# Designing a minibinder against a DUF2384 domain-containing protein

The target is a DUF2384 domain-containing protein from Erythrobacteraceae.

Target sequence: MKFRRSHTEKLAPDSARRQGNITRLALTLLGRETAIDFLNSENASLGARPLDLAIASEDGCASVEAELGRMTCRQPGAR

Starting binder sequence: HISPKQLKLMVIQNLVYARLGFKEEAEEKAKKASKAAAKKIEKYAKEFQKAAKKLQKRLDKENDLDKLFDILVETADVNEKFFDKLEKVQ

Structure prediction before any mutation:
């Protein structure tokens, strides 16, 4: 296990994948406009912009995925 | 209300992380790779840089929201494709 990692070197490919993955998931679950608004807006439940959380860490991304799950479970009949 | 600027910033951010991440991961993997594998890694790095540059050029010219959404999704697809290629190098 590495004690220290270069922040940009080790985390950047994971950040790029997480951004792509969370963006696709949000687009699929919420639709185009709602997905972009969600990803770029400060979210009270998350305490940050979802896009920023997903890019920053695996734990942040998991939190955003969970929030998306809660949102889609609470939107019966949403198109 | 979504603006073209907002979508462009998302694409740019994704490309910055992907280009930095690919370069860094490719360099780290090449240190431990055979000479043949290292050459393949370098080839993929150059191909990715070209693909990213083409996406950036399309992005700079585009202001149509539907097309910007297409570029946003395509950027994620291209990034994933090249990260997958890098992972599979033996």
């Amino acid at each position: 296990m590495k004690f220290r990692r270069s922040h940009t070197e080790k985390l950047a490919p994971d950040s790029a994948r997480r951004q792509g993955n969370i963006t696709r998931l949000a687009l699929t679950l919420l639709g185009r406009e709602t997905a972009i608004d969600f990803l770029n807006s400060e979210n009270a439940s998350l305490g940050a912009r979802p896009l920023d959380l997903a890019i920053a860490s695996e734990d942040g991304c998991a939190s955003v995925e969970a929030e998306l799950g809660r949102m889609t479970c609470r939107q019966p009949g949403a198109r | 209300h979504i603006s073209p600027k907002q979508l462009k910033l998302m694409v740019i951010q994704n490309l910055v992380y992907a280009r930095l991440g690919f370069k860094e991961e490719a360099e780290e993997k090449a240190k431990k790779a055979s000479k043949a594998a290292a050459k393949k890694i370098e080839k993929y790095a150059k191909e990715f840089q070209k693909a990213a540059k083409k996406l950036q050029k399309r992005l700079d010219k585009e202001n149509d929201l539907d097309k910007l959404f297409d570029i946003l999704v395509e950027t994620a697809d291209v990034n994933e494709k090249f990260f997958d290629k890098l992972e599979k190098v033996q």

All structures and binding effects here are computed, not measured.

## The faces of binder helices 1 and 3

Problem: The parent sequence, meaning the best design so far, is initially the starting binder. In its helix 3, A76 rests on target G20, and F83 on target P13, A16 and R17. Is predicted binding impaired by the replacements A76V and F83M?

Solution: Yes, it is impaired. V76 still meets target G20, but M83 reaches only target R17, and binder H1, M10 and N14 lose hydrogen bonds. Losing the broad aromatic ring may contribute, though neither replacement is tested alone.

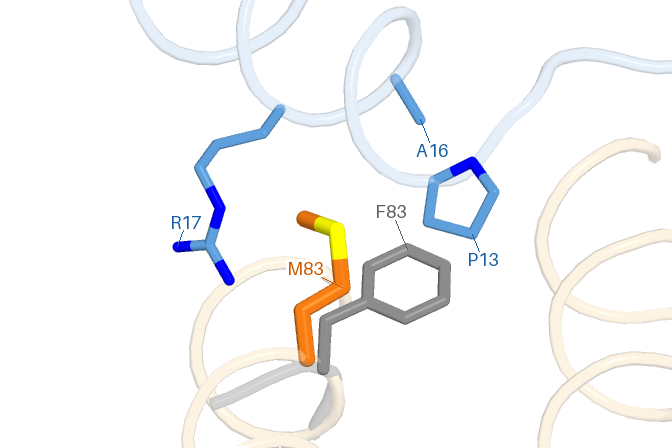
F83M beside target P13, A16 and R17, with the old binder laid onto the new pose, the old side chain gray, the new one orange and target residues blue. These views use one predicted model apiece and draw its polar contacts as dashes; only those that persist from model to model count as bonds in the text.

Problem: Binder Q6 touches target I36 and N40, binder E25 touches target P13, and binder F69 lies against target L27, R32 and I36. How is the computed favourability of binding affected by Q6Y, E25W and F69M?

Solution: It drops sharply. The variant has no reliable modelled pose, so contacts cannot show which replacement is responsible.

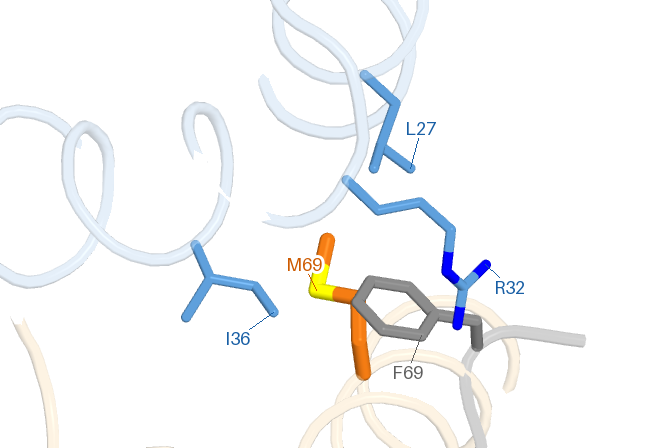
F69M with target L27, R32 and I36.

Problem: Binder N14 hydrogen-bonds to the backbone of target A16, binder E24 grazes target K10 and A12, and binder D77 forms a salt bridge with target R24. Is it correct to expect the N14L, E24Y, D77R variant to outperform the parent sequence?

Solution: Incorrect; it is predicted to underperform. Y24 gains contact with target E9 and K10, but L14 cannot make the side-chain hydrogen bond, and R77 puts a positive charge beside target R24. Either could outweigh the gain.

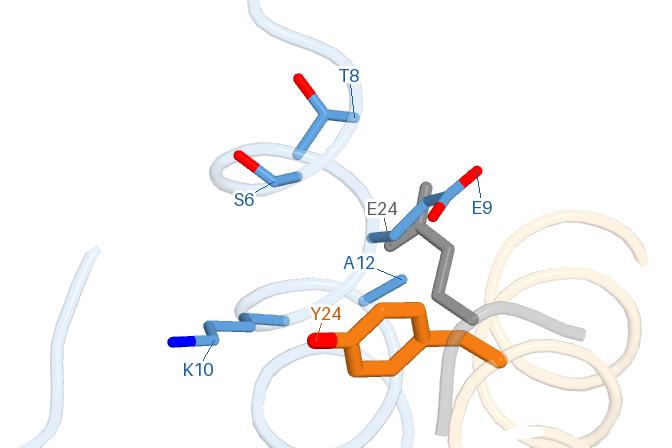
E24Y near target E9, K10 and A12.

Problem: Binder Y17 lies against target S15, A16 and I55, binder E28 pairs with target K10, and binder D84 only brushes target R17. Is modelled binding impaired by Y17H, E28R and D84N?

Solution: Not at all; it is enhanced, and this variant becomes the parent sequence. H17 retains contact with target I55, while R28 finds no lasting partner. N84 hydrogen-bonds to target R17, which also gains a salt bridge from binder E80. A better hold on that arginine may help, but the three replacements share the credit.

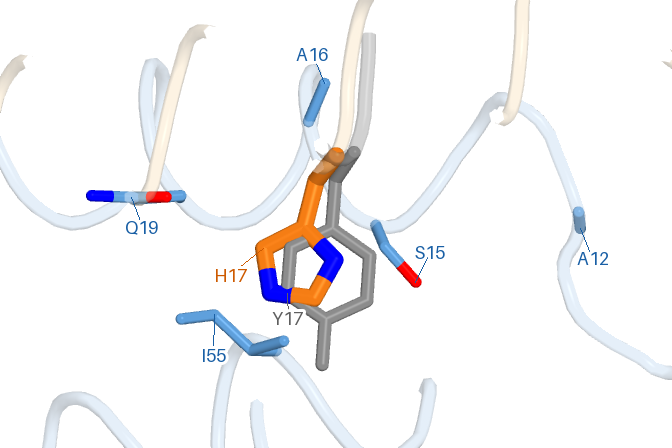
Y17H among target S15, A16, Q19 and I55.

## Along helix 1 and across to helix 3

Problem: Binder M10 sits against target I36 and L51 and has a backbone hydrogen bond with target Q19. How does M10F affect the predicted favourability of binding?

Solution: It goes down steeply. F10 touches target T23, I36, L39, N40 and L51, but the pose shifts. Binder Q13 leaves target I55, and binder N14 loses its bond to target A16. In this parent sequence, the rigid ring seems to fit only by displacing other contacts.

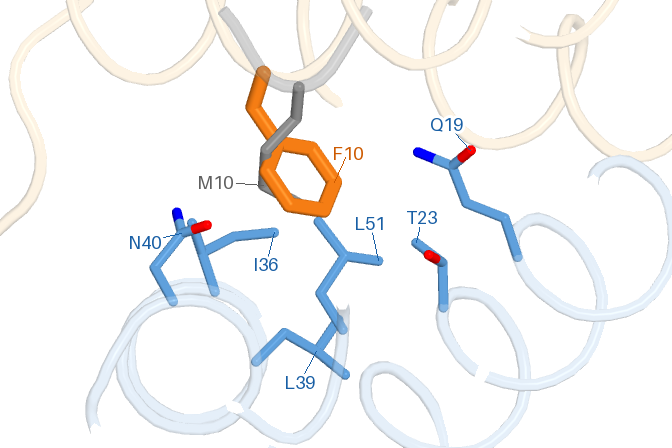
M10F among target Q19, T23, I36, L39, N40 and L51.

Problem: Binder E25 now has no persistent contact with the target. Is it correct to say that the E25L variant outperforms the parent sequence in modelled binding?

Solution: Correct; it does better and is carried forward. L25 settles against target L11, as does binder R28. Leucine probably gives this greasy loop residue a more suitable neighbour than a charged glutamate does.

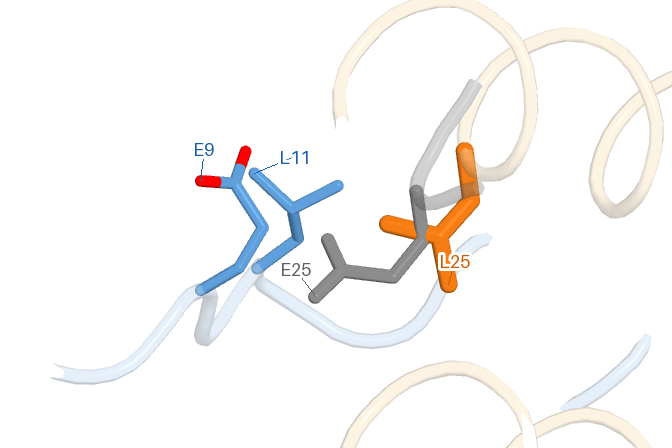
E25L near target E9 and L11.

Problem: Binder N14 hydrogen-bonds with target A16 and Q19 and rests against the latter. Is predicted binding impaired by N14R?

Solution: Yes, severely. R14 reaches target T23 and hydrogen-bonds to it, but the original bonds vanish and the pose moves, with binder Q6 and L7 leaving target I36. As leucine also loses the bond to target A16, the site appears to suit a short polar side chain.

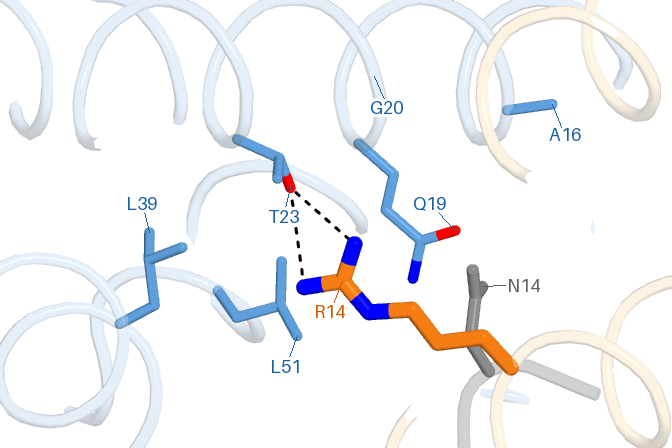
N14R near target A16, Q19 and T23.

Problem: Binder M10 still touches target Q19, I36 and L51, and binder A76 touches target G20. How is the computed favourability of binding affected by M10F and A76L together?

Solution: It goes up, and both replacements enter the parent sequence. F10 contacts target T23, I36, L39 and N40, while L76 spans target G20, T23 and R24. Binder H17 gains hydrogen bonds to target S15 and Q19, although binder Q6, L7 and Q13 lose contacts.

Leucine may fill the space over the target's glycine in a way that accommodates the phenylalanine, which fared so poorly earlier. However, A76L is never tried alone, and L25 is now present too.

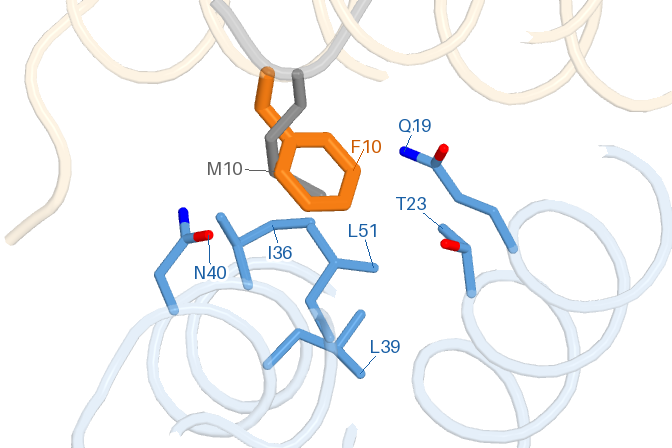
M10F beside target T23, I36, L39 and N40.

Problem: Binder L20 has no regular target contact, binder G21 skims target L11, P13 and A16, and binder L72 lies on target T23 and L27. Is it correct to expect the L20A, G21D, L72F variant to outperform the parent sequence?

Solution: Incorrect; its predicted binding is much weaker. A20 remains out of contact, D21 bonds to the backbone of target A16, and F72 adds target I36. Meanwhile, binder F10 loses target T23 and binder E24 loses target P13. Crowding by the larger side chains, or burial of the aspartate's charge, could be the cause.

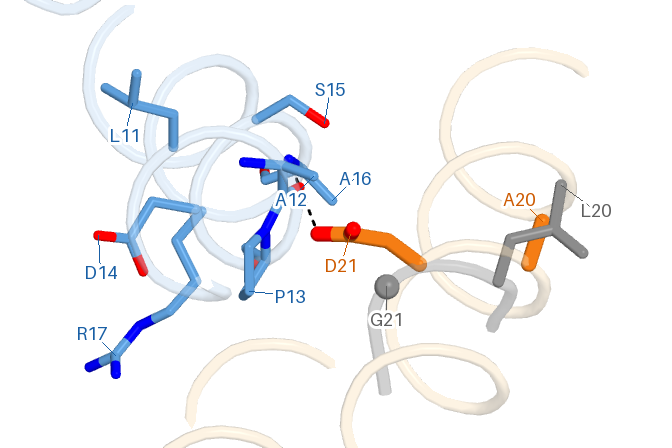
G21D and L20A near target L11, P13 and A16.

## The interface edges and the middle of helix 3

Problem: Binder R28 makes only glancing contact with target A12 and P13. Is modelled binding impaired by R28V?

Solution: No, it is preserved, and the parent sequence stays as it is. V28 has no stable target contact, suggesting that the arginine adds little here.

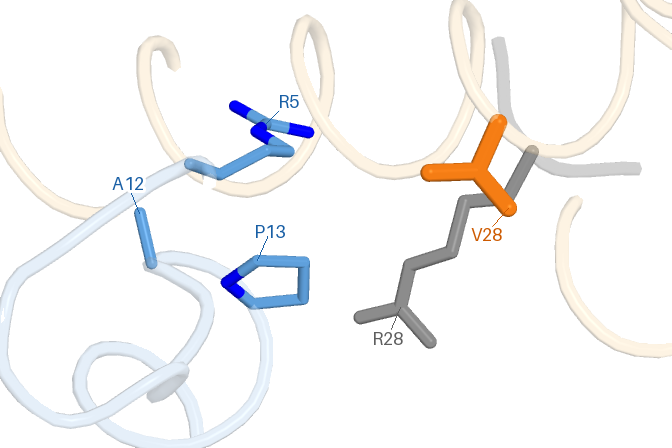
R28V near target R5, A12 and P13.

Problem: Binder D70 forms a salt bridge with target R32. How does D70I affect the predicted favourability of binding?

Solution: It is essentially unaffected, so the replacement is not adopted. I70 gives up the bridge and gains nothing. Binder D66 also pairs with target R32 in the parent sequence, which may make one acid dispensable.

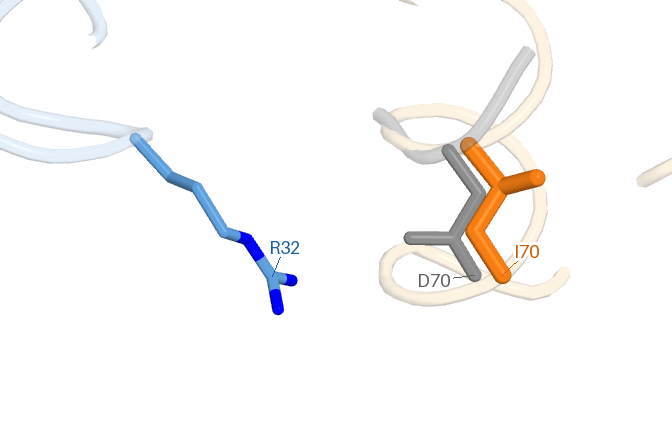
D70I beside target R32.

Problem: Binder L65 just reaches target E33, and binder L72 covers target T23 and L27. Is it correct to say that the L65N, L72H variant outperforms the parent sequence in computed binding?

Solution: Incorrect; it underperforms. N65 has no steady partner, and H72 trades target T23 for I36. Binder D70 loses its bridge, and binder L76 leaves target G20. A ring may fit this hydrophobic patch less well than leucine, though neither histidine nor phenylalanine is tested there alone.

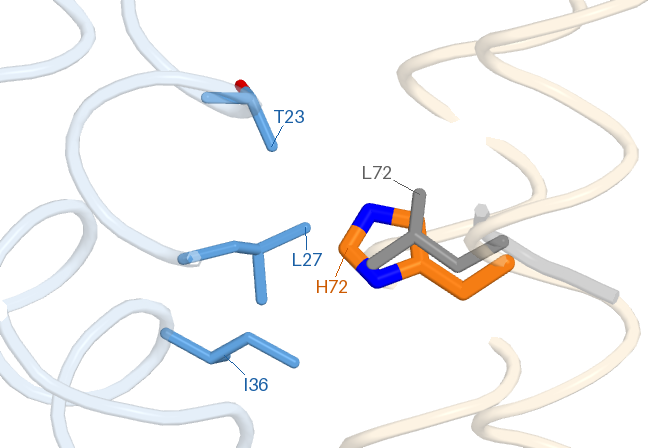
L72H with target T23, L27 and I36.

Problem: Binder H1 grazes target E33, and binder L76 lies across target G20, T23 and R24. Is predicted binding impaired by H1P and L76Y?

Solution: Yes, greatly. P1 stays marginal, while Y76 hydrogen-bonds to target N21 but loses target T23, and binder E80 switches from target R24 to R17. Tyrosine may be too large for this space, although an effect of the proline cannot be excluded.

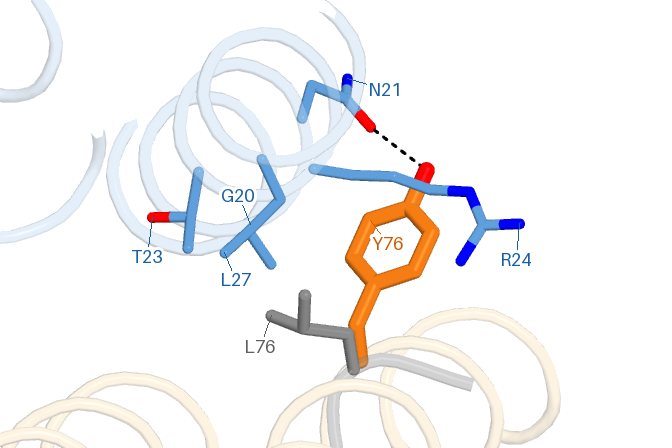
L76Y among target G20, N21, T23 and R24.

## Polar contacts around the interface

Problem: Binder H17 hydrogen-bonds to target S15, A16 and Q19 and touches target I55. Binder G21 skims target L11, P13 and A16, and binder N84 hydrogen-bonds to target R17. How is the modelled favourability of binding affected by H17Q, G21A and N84D?

Solution: It hardly changes, and the parent sequence remains. Q17 keeps a bond to target Q19 and reaches target E9 and L11, A21 touches only lightly, and D84 forms a salt bridge with target R17. Binder I2, Q6 and F10 pick up target F3, while binder F83 loses target P13 and A16. These gains and losses may cancel.

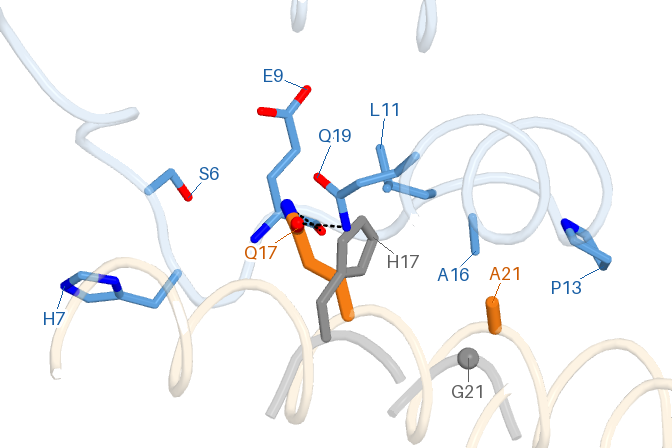
H17Q and G21A near target E9, L11, A16 and Q19.

Problem: Binder E80 forms a salt bridge with target R24, and binder L86 has no consistent target contact. Is it correct to expect the E80S, L86I variant to outperform the parent sequence?

Solution: Incorrect; predicted performance is on par, and neither replacement is kept. S80 only brushes target R24, and I86 stays out of contact. Binder D77, the arginine's other acidic partner, may be enough.

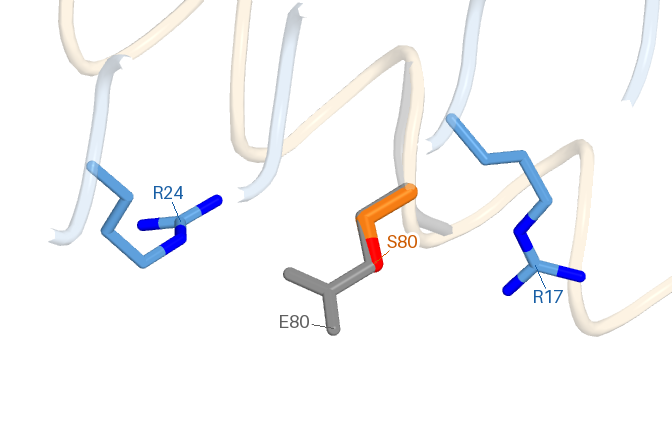
E80S near target R17 and R24.

Problem: Binder D66 forms a salt bridge with target R32. Is computed binding impaired by D66P?

Solution: No, it is preserved, leaving the parent sequence in place. P66 has a backbone hydrogen bond with target R32, and binder Q13 gains a bond to target Q19. These, along with binder D70, may make up for the missing charge.

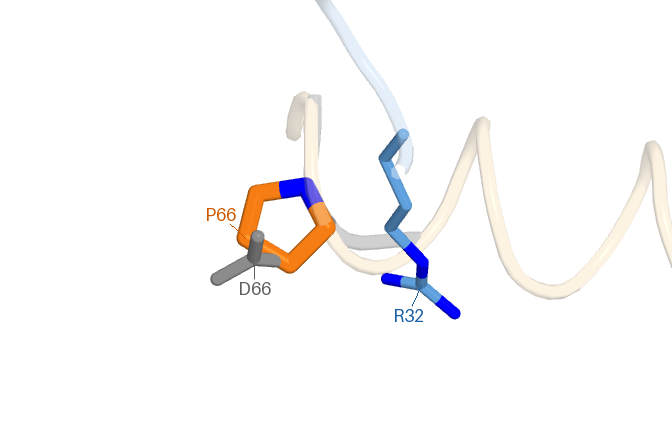
D66P beside target R32.

Problem: Binder E80 is still paired with target R24. How does E80W affect the predicted favourability of binding?

Solution: It stays about level, so the replacement is set aside. W80 only skims target R17, N21 and R24, and binder Q13 again bonds to target Q19. With both serine and tryptophan tolerated, this position is probably peripheral.

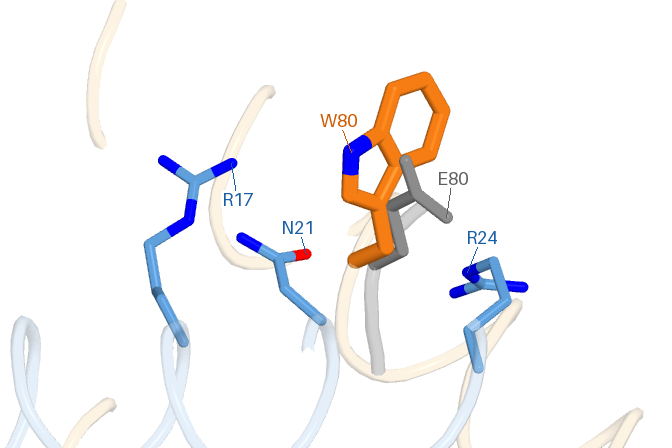
E80W near target R17, N21 and R24.

## What the target wants from a binder

The best design carries M10F, Y17H, E25L, E28R, A76L and D84N. It has a confidently modelled interface and is predicted to bind far better than the starting binder.

Final binder sequence: HISPKQLKLFVIQNLVHARLGFKELAERKAKKASKAAAKKIEKYAKEFQKAAKKLQKRLDKENDLDKLFDILVETLDVNEKFFNKLEKVQ

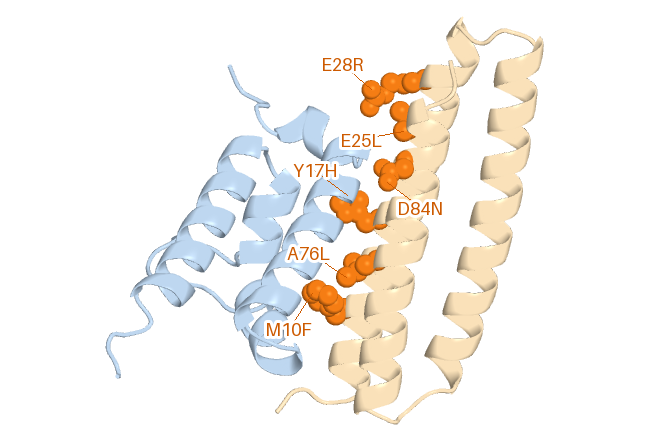
The whole final complex, with the target pale blue, the binder pale orange and side chains that differ from the start as orange spheres.

The predictions favor a closely fitted hydrophobic core. Binder F10, F69, L72 and L76 cover the target surface formed by G20, T23, L27, I36 and L39, with binder I2 also on target I36. Phenylalanine at binder position 10 is favored only in a design that also has L25 and L76. Near target L11 and P13, the predictions favor leucine at binder position 25, while the ring of binder F83 spans target P13, A16 and R17.

Around this core, they favor a short polar residue at binder position 14, and hydrogen-bonding side chains at 17, facing target Q19, and 84, facing target R17. Binder D66 and D70 pair with target R32, and binder D77 and E80 with target R24. Of these, D66, D70 and E80 each seem replaceable while the other acid remains. Binder position 28 is also permissive.

The predictions disfavor arginine at binder position 14. On the less certain evidence of combined replacements, they also argue against a positive charge at binder position 77, aspartate at 21, rings at 72 or 76, and methionine in place of F69 or F83. Extra contacts at one position bring no predicted benefit when they unseat the rest of the interface.